The binder covers a surface of a Streptomyces Big-1 domain-containing protein made up of a short, partly hydrophobic helix, the strands beside it and nearby loops.

Target sequence: MTTPAQQQQQWQQYQQFLQWQQMQQMQQQQQPWQQSQETTVVHKENVHLTTSTVRAGIIGMAQAQLRARLTDLDGEGIAGETISFVVTSTREEFGSSTTDDQGVAQLDTGANIADPQIWISAGTSGYTAIYNGSKRYKSQEARGKFQIAL

Starting design, a 72-residue minibinder: NLSKIIKKLMKKIMMITVMIMLYIFNRIFGLDDPDDWQNNEYSEEEEKIIKPIEKIMKELLKPMQKIFKKLQ

Co-folded model of the target and the binder:
Amino acid sequence: MTTPAQQQQQWQQYQQFLQWQQMQQMQQQQQPWQQSQETTVVHKENVHLTTSTVRAGIIGMAQAQLRARLTDLDGEGIAGETISFVVTSTREEFGSSTTDDQGVAQLDTGANIADPQIWISAGTSGYTAIYNGSKRYKSQEARGKFQIAL
Amino acid sequence: NLSKIIKKLMKKIMMITVMIMLYIFNRIFGLDDPDDWQNNEYSEEEEKIIKPIEKIMKELLKPMQKIFKKLQ
Repeated sequence: MTTPAQQQQQWQQYQQFLQWQQMQQMQQQQQPWQQSQETTVVHKENVHLTTSTVRAGIIGMAQAQLRARLTDLDGEGIAGETISFVVTSTREEFGSSTTDDQGVAQLDTGANIADPQIWISAGTSGYTAIYNGSKRYKSQEARGKFQIAL
Repeated sequence: NLSKIIKKLMKKIMMITVMIMLYIFNRIFGLDDPDDWQNNEYSEEEEKIIKPIEKIMKELLKPMQKIFKKLQ
């Protein structure tokens, strides 16, 4: 004794049940993975990264010694860490260098880059020293500038 | 070879031109003490001025770059 209107209502109820069942399956699939994840807390130390204004000579054809110093929060140099140097505006890489016992990394730009377009960007926006971090230390960036000398 | 010498000379002229433009830029914007360790950021107001200057300097170099490309 099922009328056409009752069949349509039953069909709509069935569709709602299927949607509800699908929603329950999605919830169950996510819960086990969340509970099985163990979070290992990695305590990385903050660092200080600094630069200086560095000179580039006109006669030297845009050679400069890029400089960065990486220290812990007590000001002690961190040796053996890699510092990358990039043009600030374009992010093009000058190169990288390893910190010494005082935490200082230096890079000579003249041996590797002699492109006038790069020097326009570098001379206006400066350079950026990038430390990508390690197991012990957090990452950091610092900007530096060029002083153009006669 | 003459072509090789001209290419070297033109590249040096382009670099000297860029360094002179940057020297003038440095005289407009002051410099920090070279002996100080710091994070040398321009202010937001200075960035609004510096970005157009970078673009203008690149536009001024373009005629020389076109001549250099023809020599290759």

Every structure and outcome here is computed, with nothing measured in a lab.

The binder's first helix lies across target P116, W119, I120 and I148. Its long loop follows the target strands at T51 and R143 to Q147, and its second helix returns along target Q117 to T124. Each trial is compared with the reference, the best design so far, which is initially the starting design.

## Trial 1

Here is the call for V18->L/Y23->I: predicted binding is sharply down. In the reference, these first-helix residues cover two hydrophobic patches, V18 on target P116, W119 and I120, and Y23 on target I148 and L150. The variant cannot be placed reliably on the target, so its contacts are unknown. Both replacements are nonpolar, which suggests that shape matters at one or both sites.

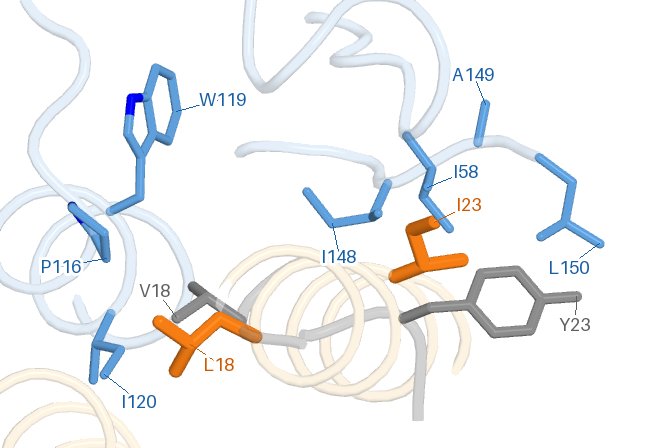
V18->L/Y23->I laid onto the reference pose near target W119, I120, I148 and L150, with old side chains gray, new ones orange and target residues blue. In every panel, a dashed line is a polar contact in that particular model; the text counts only contacts that most of the models share.

## Trial 2

The predicted outcome of K11->A/N39->S is a complex of about the same stability. Neither residue at position 11 holds a target contact. In the loop, N39 gives up its hydrogen bond to the backbone of target R143, and serine only grazes target L49 and T50. That bond appears dispensable. The reference stays.

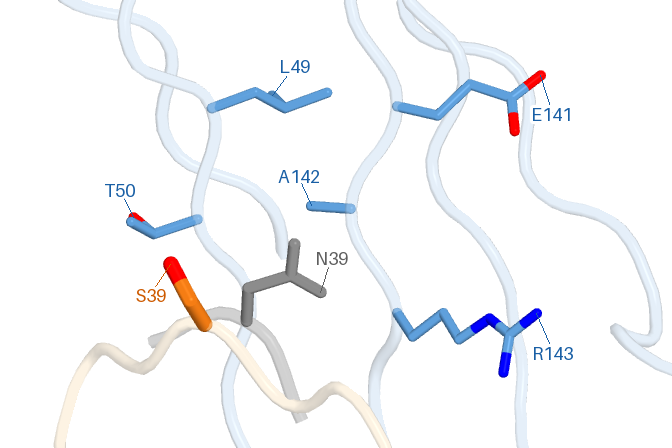
N39->S beside target L49, T50 and R143.

## Trial 3

Under K12->Q/E41->D, modelled affinity hardly moves, and neither edit is kept. Position 12 in the first helix has no lasting partner before or after. At loop position 41, the shorter acid keeps both the charge and the marginal contact with target R143 and K145.

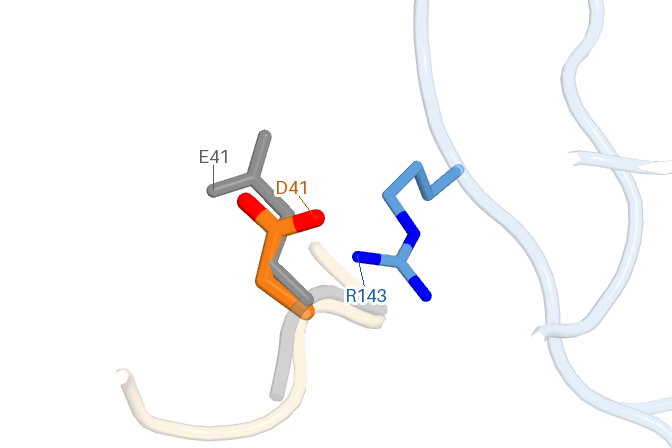
E41->D near target R143, with the old binder laid onto the new pose.

## Trial 4

The call for F25->W/E47->N is that predicted binding is flat. The larger ring at 25 rests on target T124 just as phenylalanine does. In the second helix, N47 loses the salt bridge to target R143, while binder I50 gains contact with target S125. The bridge may be worth little, or the changes may offset each other. The reference stays.

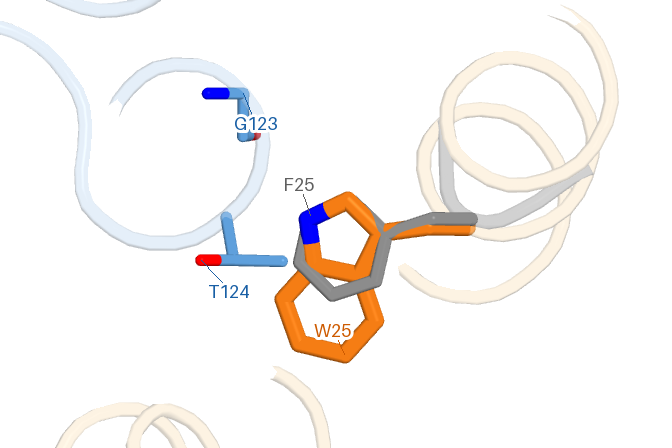
F25->W beside target G123 and T124.

## Trial 5

Y23->F/D32->T is predicted to leave the complex about as stable, and is not kept. Without its hydroxyl, the ring at 23 still meets target I148 and trades target L150 for I58. In the loop, T32 loses aspartate's salt bridge to target K145, which binder L31 now touches. Neither the hydroxyl nor the bridge looks essential here.

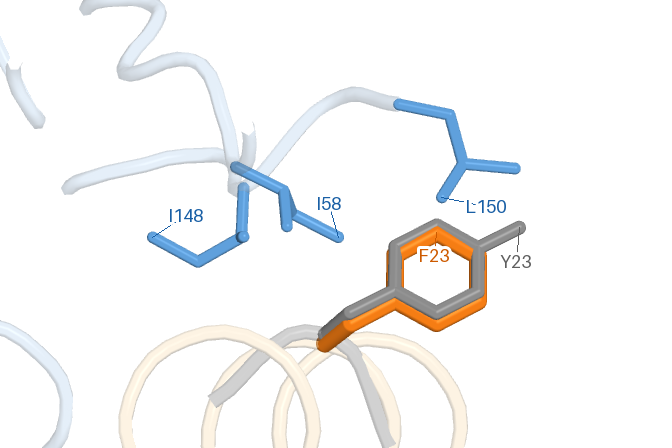
Y23->F among target I58, I148 and L150.

## Trial 6

Under Q38->H/I53->T, predicted affinity moves upward. Loop residue H38 keeps the backbone-to-backbone hydrogen bond with target T51, drops a second bond to it and settles against target S52. Binder T53, in the second helix, only brushes target T124. Elsewhere, binder R27 gains a hydrogen bond to the backbone of target I148, and binder D32 gains one to target T53. A better-seated loop is a plausible cause, though neither edit is isolated. Both enter the reference.

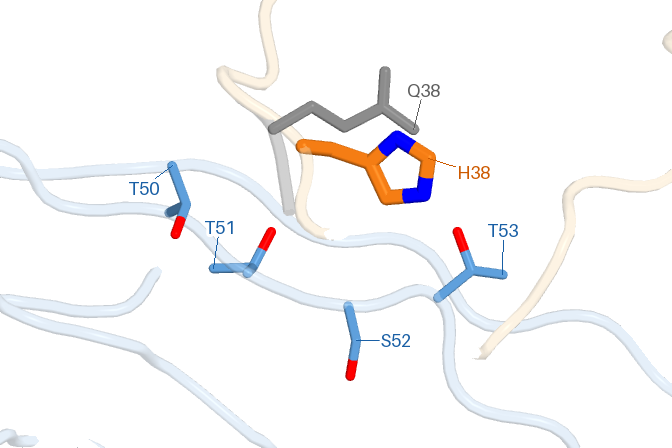
Q38->H along target T50 to T53.

## Trial 7

For L22->I/H38->E, the call is that computed binding is down. I22 keeps leucine's partners, target W119, G123 and I148. E38 remains paired with target T51 but leaves S52, and the recently gained hydrogen bonds from binder R27 and D32 disappear. Either a beta-branched residue in the helix or an acid in the loop could shift the fit.

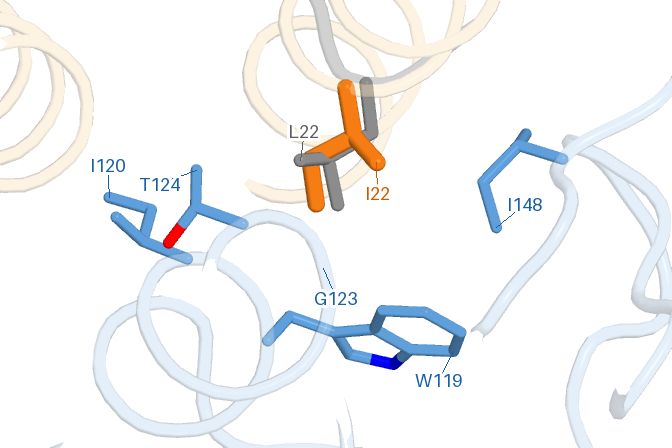
L22->I among target W119, G123 and I148.

## Trial 8

F29->M/P63->I is predicted to stabilize the complex, and both edits are carried forward. Neither position has a steady target contact before or after, so direct contacts do not explain the gain. Replacing a proline may regularize the second helix, where binder L61 now meets target Q117, but the two edits cannot be separated.

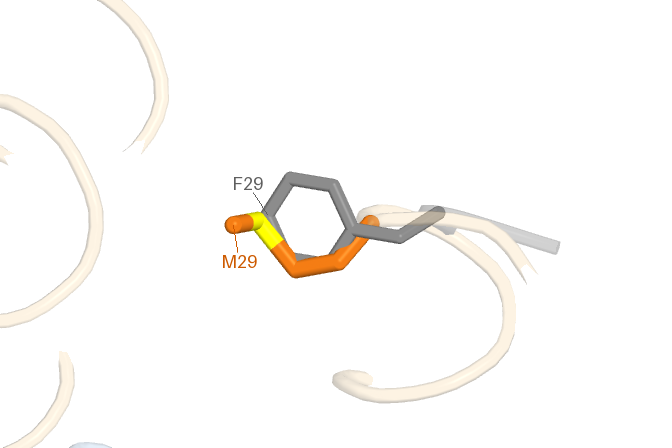
F29->M, with no target residue near enough to draw.

## Trial 9

Under M19->G/L31->D, expected affinity stays about level. Glycine gives up most of methionine's packing on target I58, A62 and I148, while loop residue 31 exchanges packing on target Q147 for a hydrogen bond to it. Either the large side chain at 19 contributes less than its contacts suggest, or the new bond compensates. The reference stays.

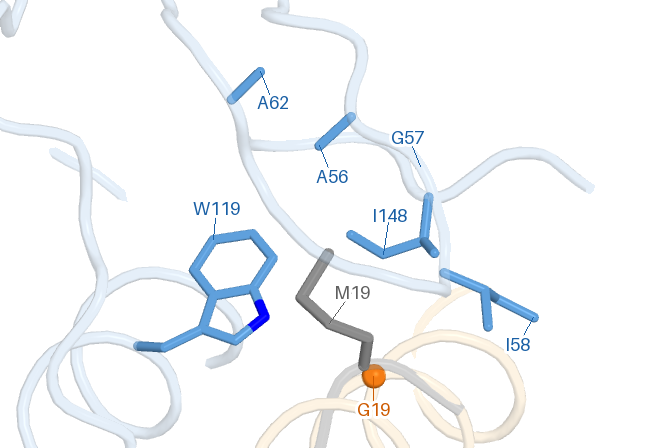
M19->G near target I58, A62, W119 and I148.

## Trial 10

Here is the call for N26->H/P52->K: predicted binding is up. Late in the first helix, H26 keeps asparagine's hydrogen bonds to the backbone of target F146 and I148 and adds one to G123, where it also packs. The imidazole ring seems well sized to link the target's helix and strand. Binder G30 and D32 gain backbone hydrogen bonds to target Q147 and R55, respectively. K52 has no steady target partner, but removing a helical proline may also help. This variant becomes the reference.

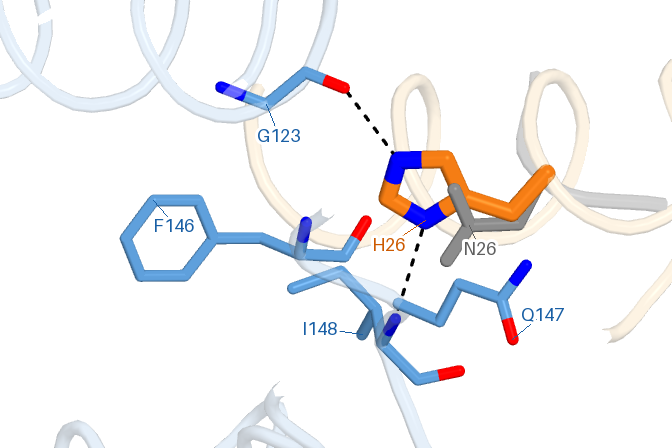
N26->H between target G123 and F146 to I148.

## Trial 11

The modelled outcome of H26->N/W37->K is a less stable complex. Of histidine's three backbone partners, N26 retains only target I148. In the loop, W37 spreads over target T50 to S52, R67 to R69 and V104, whereas lysine holds none of them. A flexible, charged chain is probably a poor substitute for the broad indole, though both edits remove contacts.

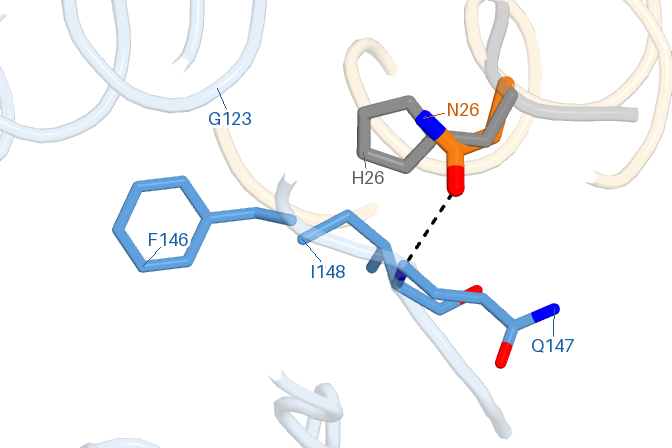
H26->N near target G123, F146 and I148.

## Trial 12

Under M19->Q/G30->A, predicted affinity moves downward. Polar Q19 keeps target I58 but loses M61, W119 and I148. At the start of the loop, A30 loses glycine's backbone hydrogen bond to target Q147. Since glycine at 19 is tolerated in trial 9, lost packing alone is a weak explanation. An amide in a nonpolar patch or a more restricted loop may be the cost.

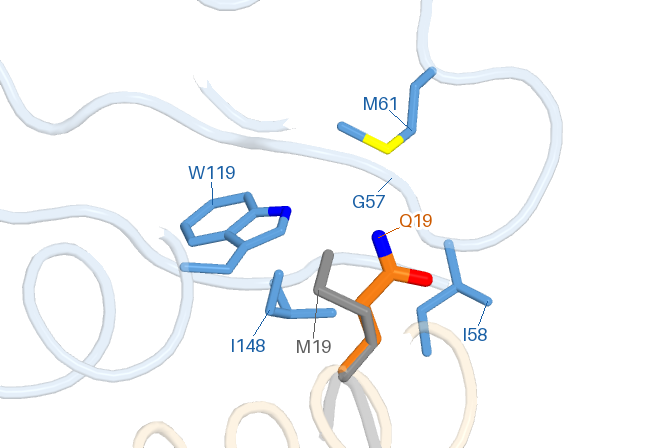
M19->Q among target I58, M61, W119 and I148.

## Trial 13

The call for F25->Y/W37->T is that modelled binding is far down. Y25 still rests on target T124, but the small threonine loses the whole strand patch that tryptophan covers. The contacts point toward position 37, in line with trial 11, although an effect of the added hydroxyl at 25 cannot be excluded.

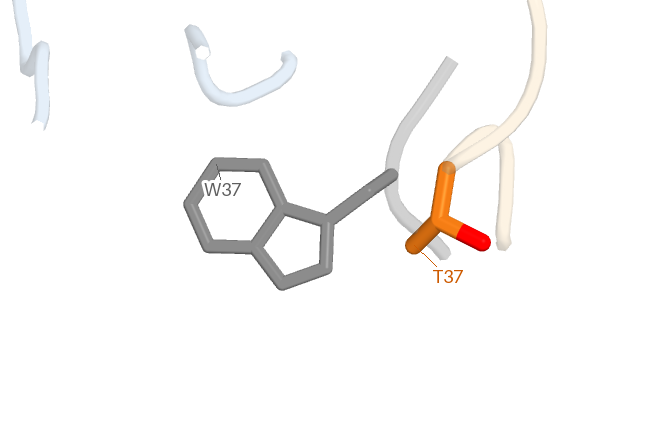
W37->T, with the old binder laid onto the new pose and no target residue near enough to draw.

## Trial 14

F25->T/G30->A is predicted to destabilize the complex. Target T124 loses its contacts with both binder position 25 and binder I50. This time A30 keeps the bond to target Q147, so alanine does not necessarily break it. The missing ring may matter, as may glycine's backbone freedom, since both A30 variants fall behind.

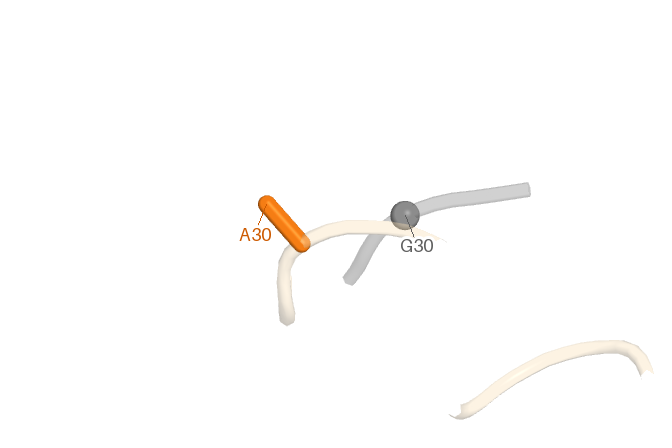
G30->A, with no target residue within drawing range.

## Trial 15

Under Y23->L/H38->E, computed affinity drops steeply. L23 reaches target I148 and L150 but no longer I58. E38 stays paired with target T51, yet binder R27 and D32 lose their hydrogen bonds to target I148 and T53, as in trial 7. The repetition casts suspicion on glutamate, and the larger fall may reflect the loss of an aromatic ring at 23.

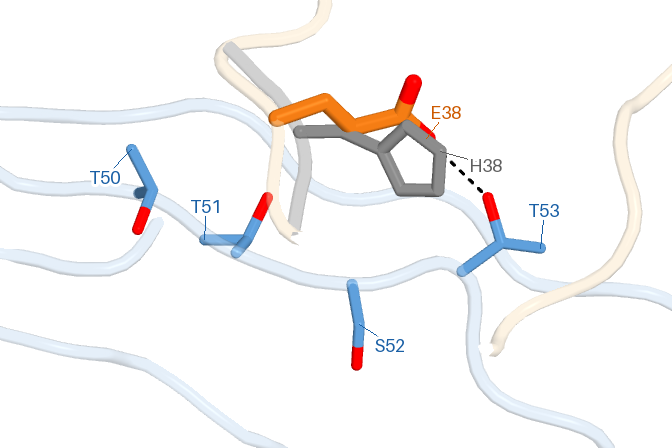
H38->E along target T50 to T53.

## Trial 16

For L22->S/H26->I, the call is that predicted binding is sharply down. Serine gives up leucine's packing on target W119 and G123. Isoleucine has no side-chain donor or acceptor and loses all of histidine's contacts. Binder M15 also leaves target A114 to P116, suggesting that the first helix loosens along its length.

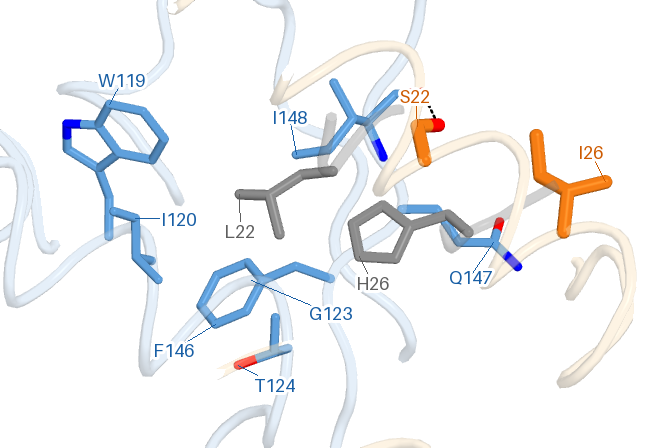
L22->S/H26->I facing target W119, G123, F146 and I148.

## Trial 17

The expected outcome of P34->Q/L61->Q is a destabilized complex. Loop residue P34 sits against target R55, which glutamine only skims. In the second helix, L61 covers target P116, Q117 and I120, while Q61 keeps I120 and hydrogen-bonds to Q117. The new bond apparently does not repay the lost nonpolar contact, the lost loop rigidity or both.

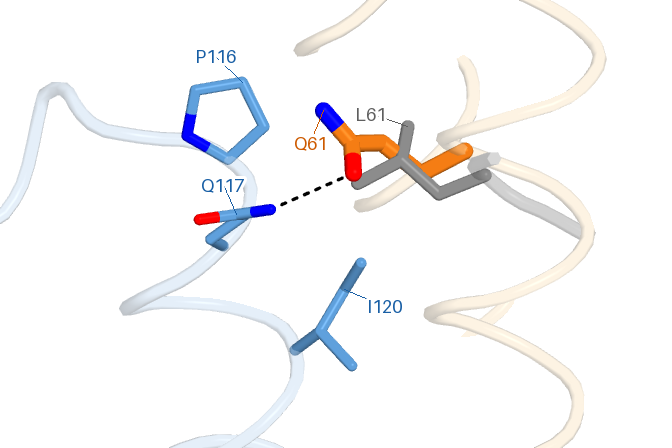
L61->Q beside target P116, Q117 and I120.

## Trial 18

Under V18->N/R27->Y, modelled affinity moves downward. N18 still meets target I120, but sets a polar amide against a hydrocarbon side chain. Y27 loses arginine's hydrogen bond to the backbone of target I148, and binder M15 slips off target A114 to P116. Either edit could unsettle the first helix.

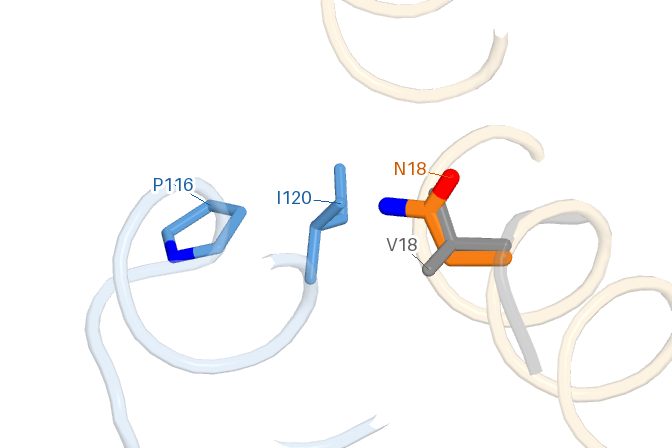
V18->N near target P116 and I120, with the old binder laid onto the new pose.

## The design and its target

The best design is the trial 10 variant, which carries Q38->H/I53->T, F29->M/P63->I and N26->H/P52->K. Its predicted binding is far better than that of the start, and its interface is modelled with confidence.

Final sequence: NLSKIIKKLMKKIMMITVMIMLYIFHRIMGLDDPDDWHNNEYSEEEEKIIKKTEKIMKELLKIMQKIFKKLQ

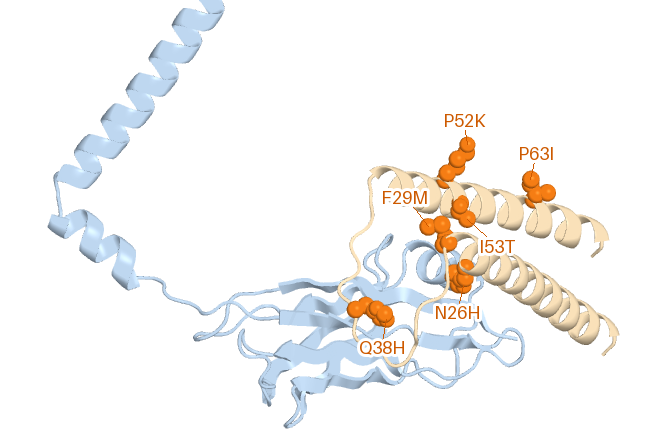
The whole final complex, with the target pale blue, the binder pale orange and side chains that differ from the start as orange spheres.

Because edits come in pairs, preferences at single positions are inferences. The predictions favor a nonpolar face against target P116, W119 and I120, supplied by binder M15, V18, L22 and L61. They also favor aromatic rings at binder 23, by target I148, and at 25, on target T124. The target's accessible backbone calls for hydrogen-bonding partners, here binder H26 and R27. In the binder's loop, the preferred set is glycine at 30, tryptophan at 37 across the strands, and histidine at 38 beside target T51. Two of the three gains also remove a proline from the second helix.

Binder positions 11, 12, 39 and 41 tolerate the changes tried, as do the salt-bridging positions 32 and 47. The predictions argue against small or flexible replacements for W37, aliphatic residues at 23, glutamate at 38, alanine at 30, isoleucine at 26, and polar side chains at 18, 19, 22 or 61.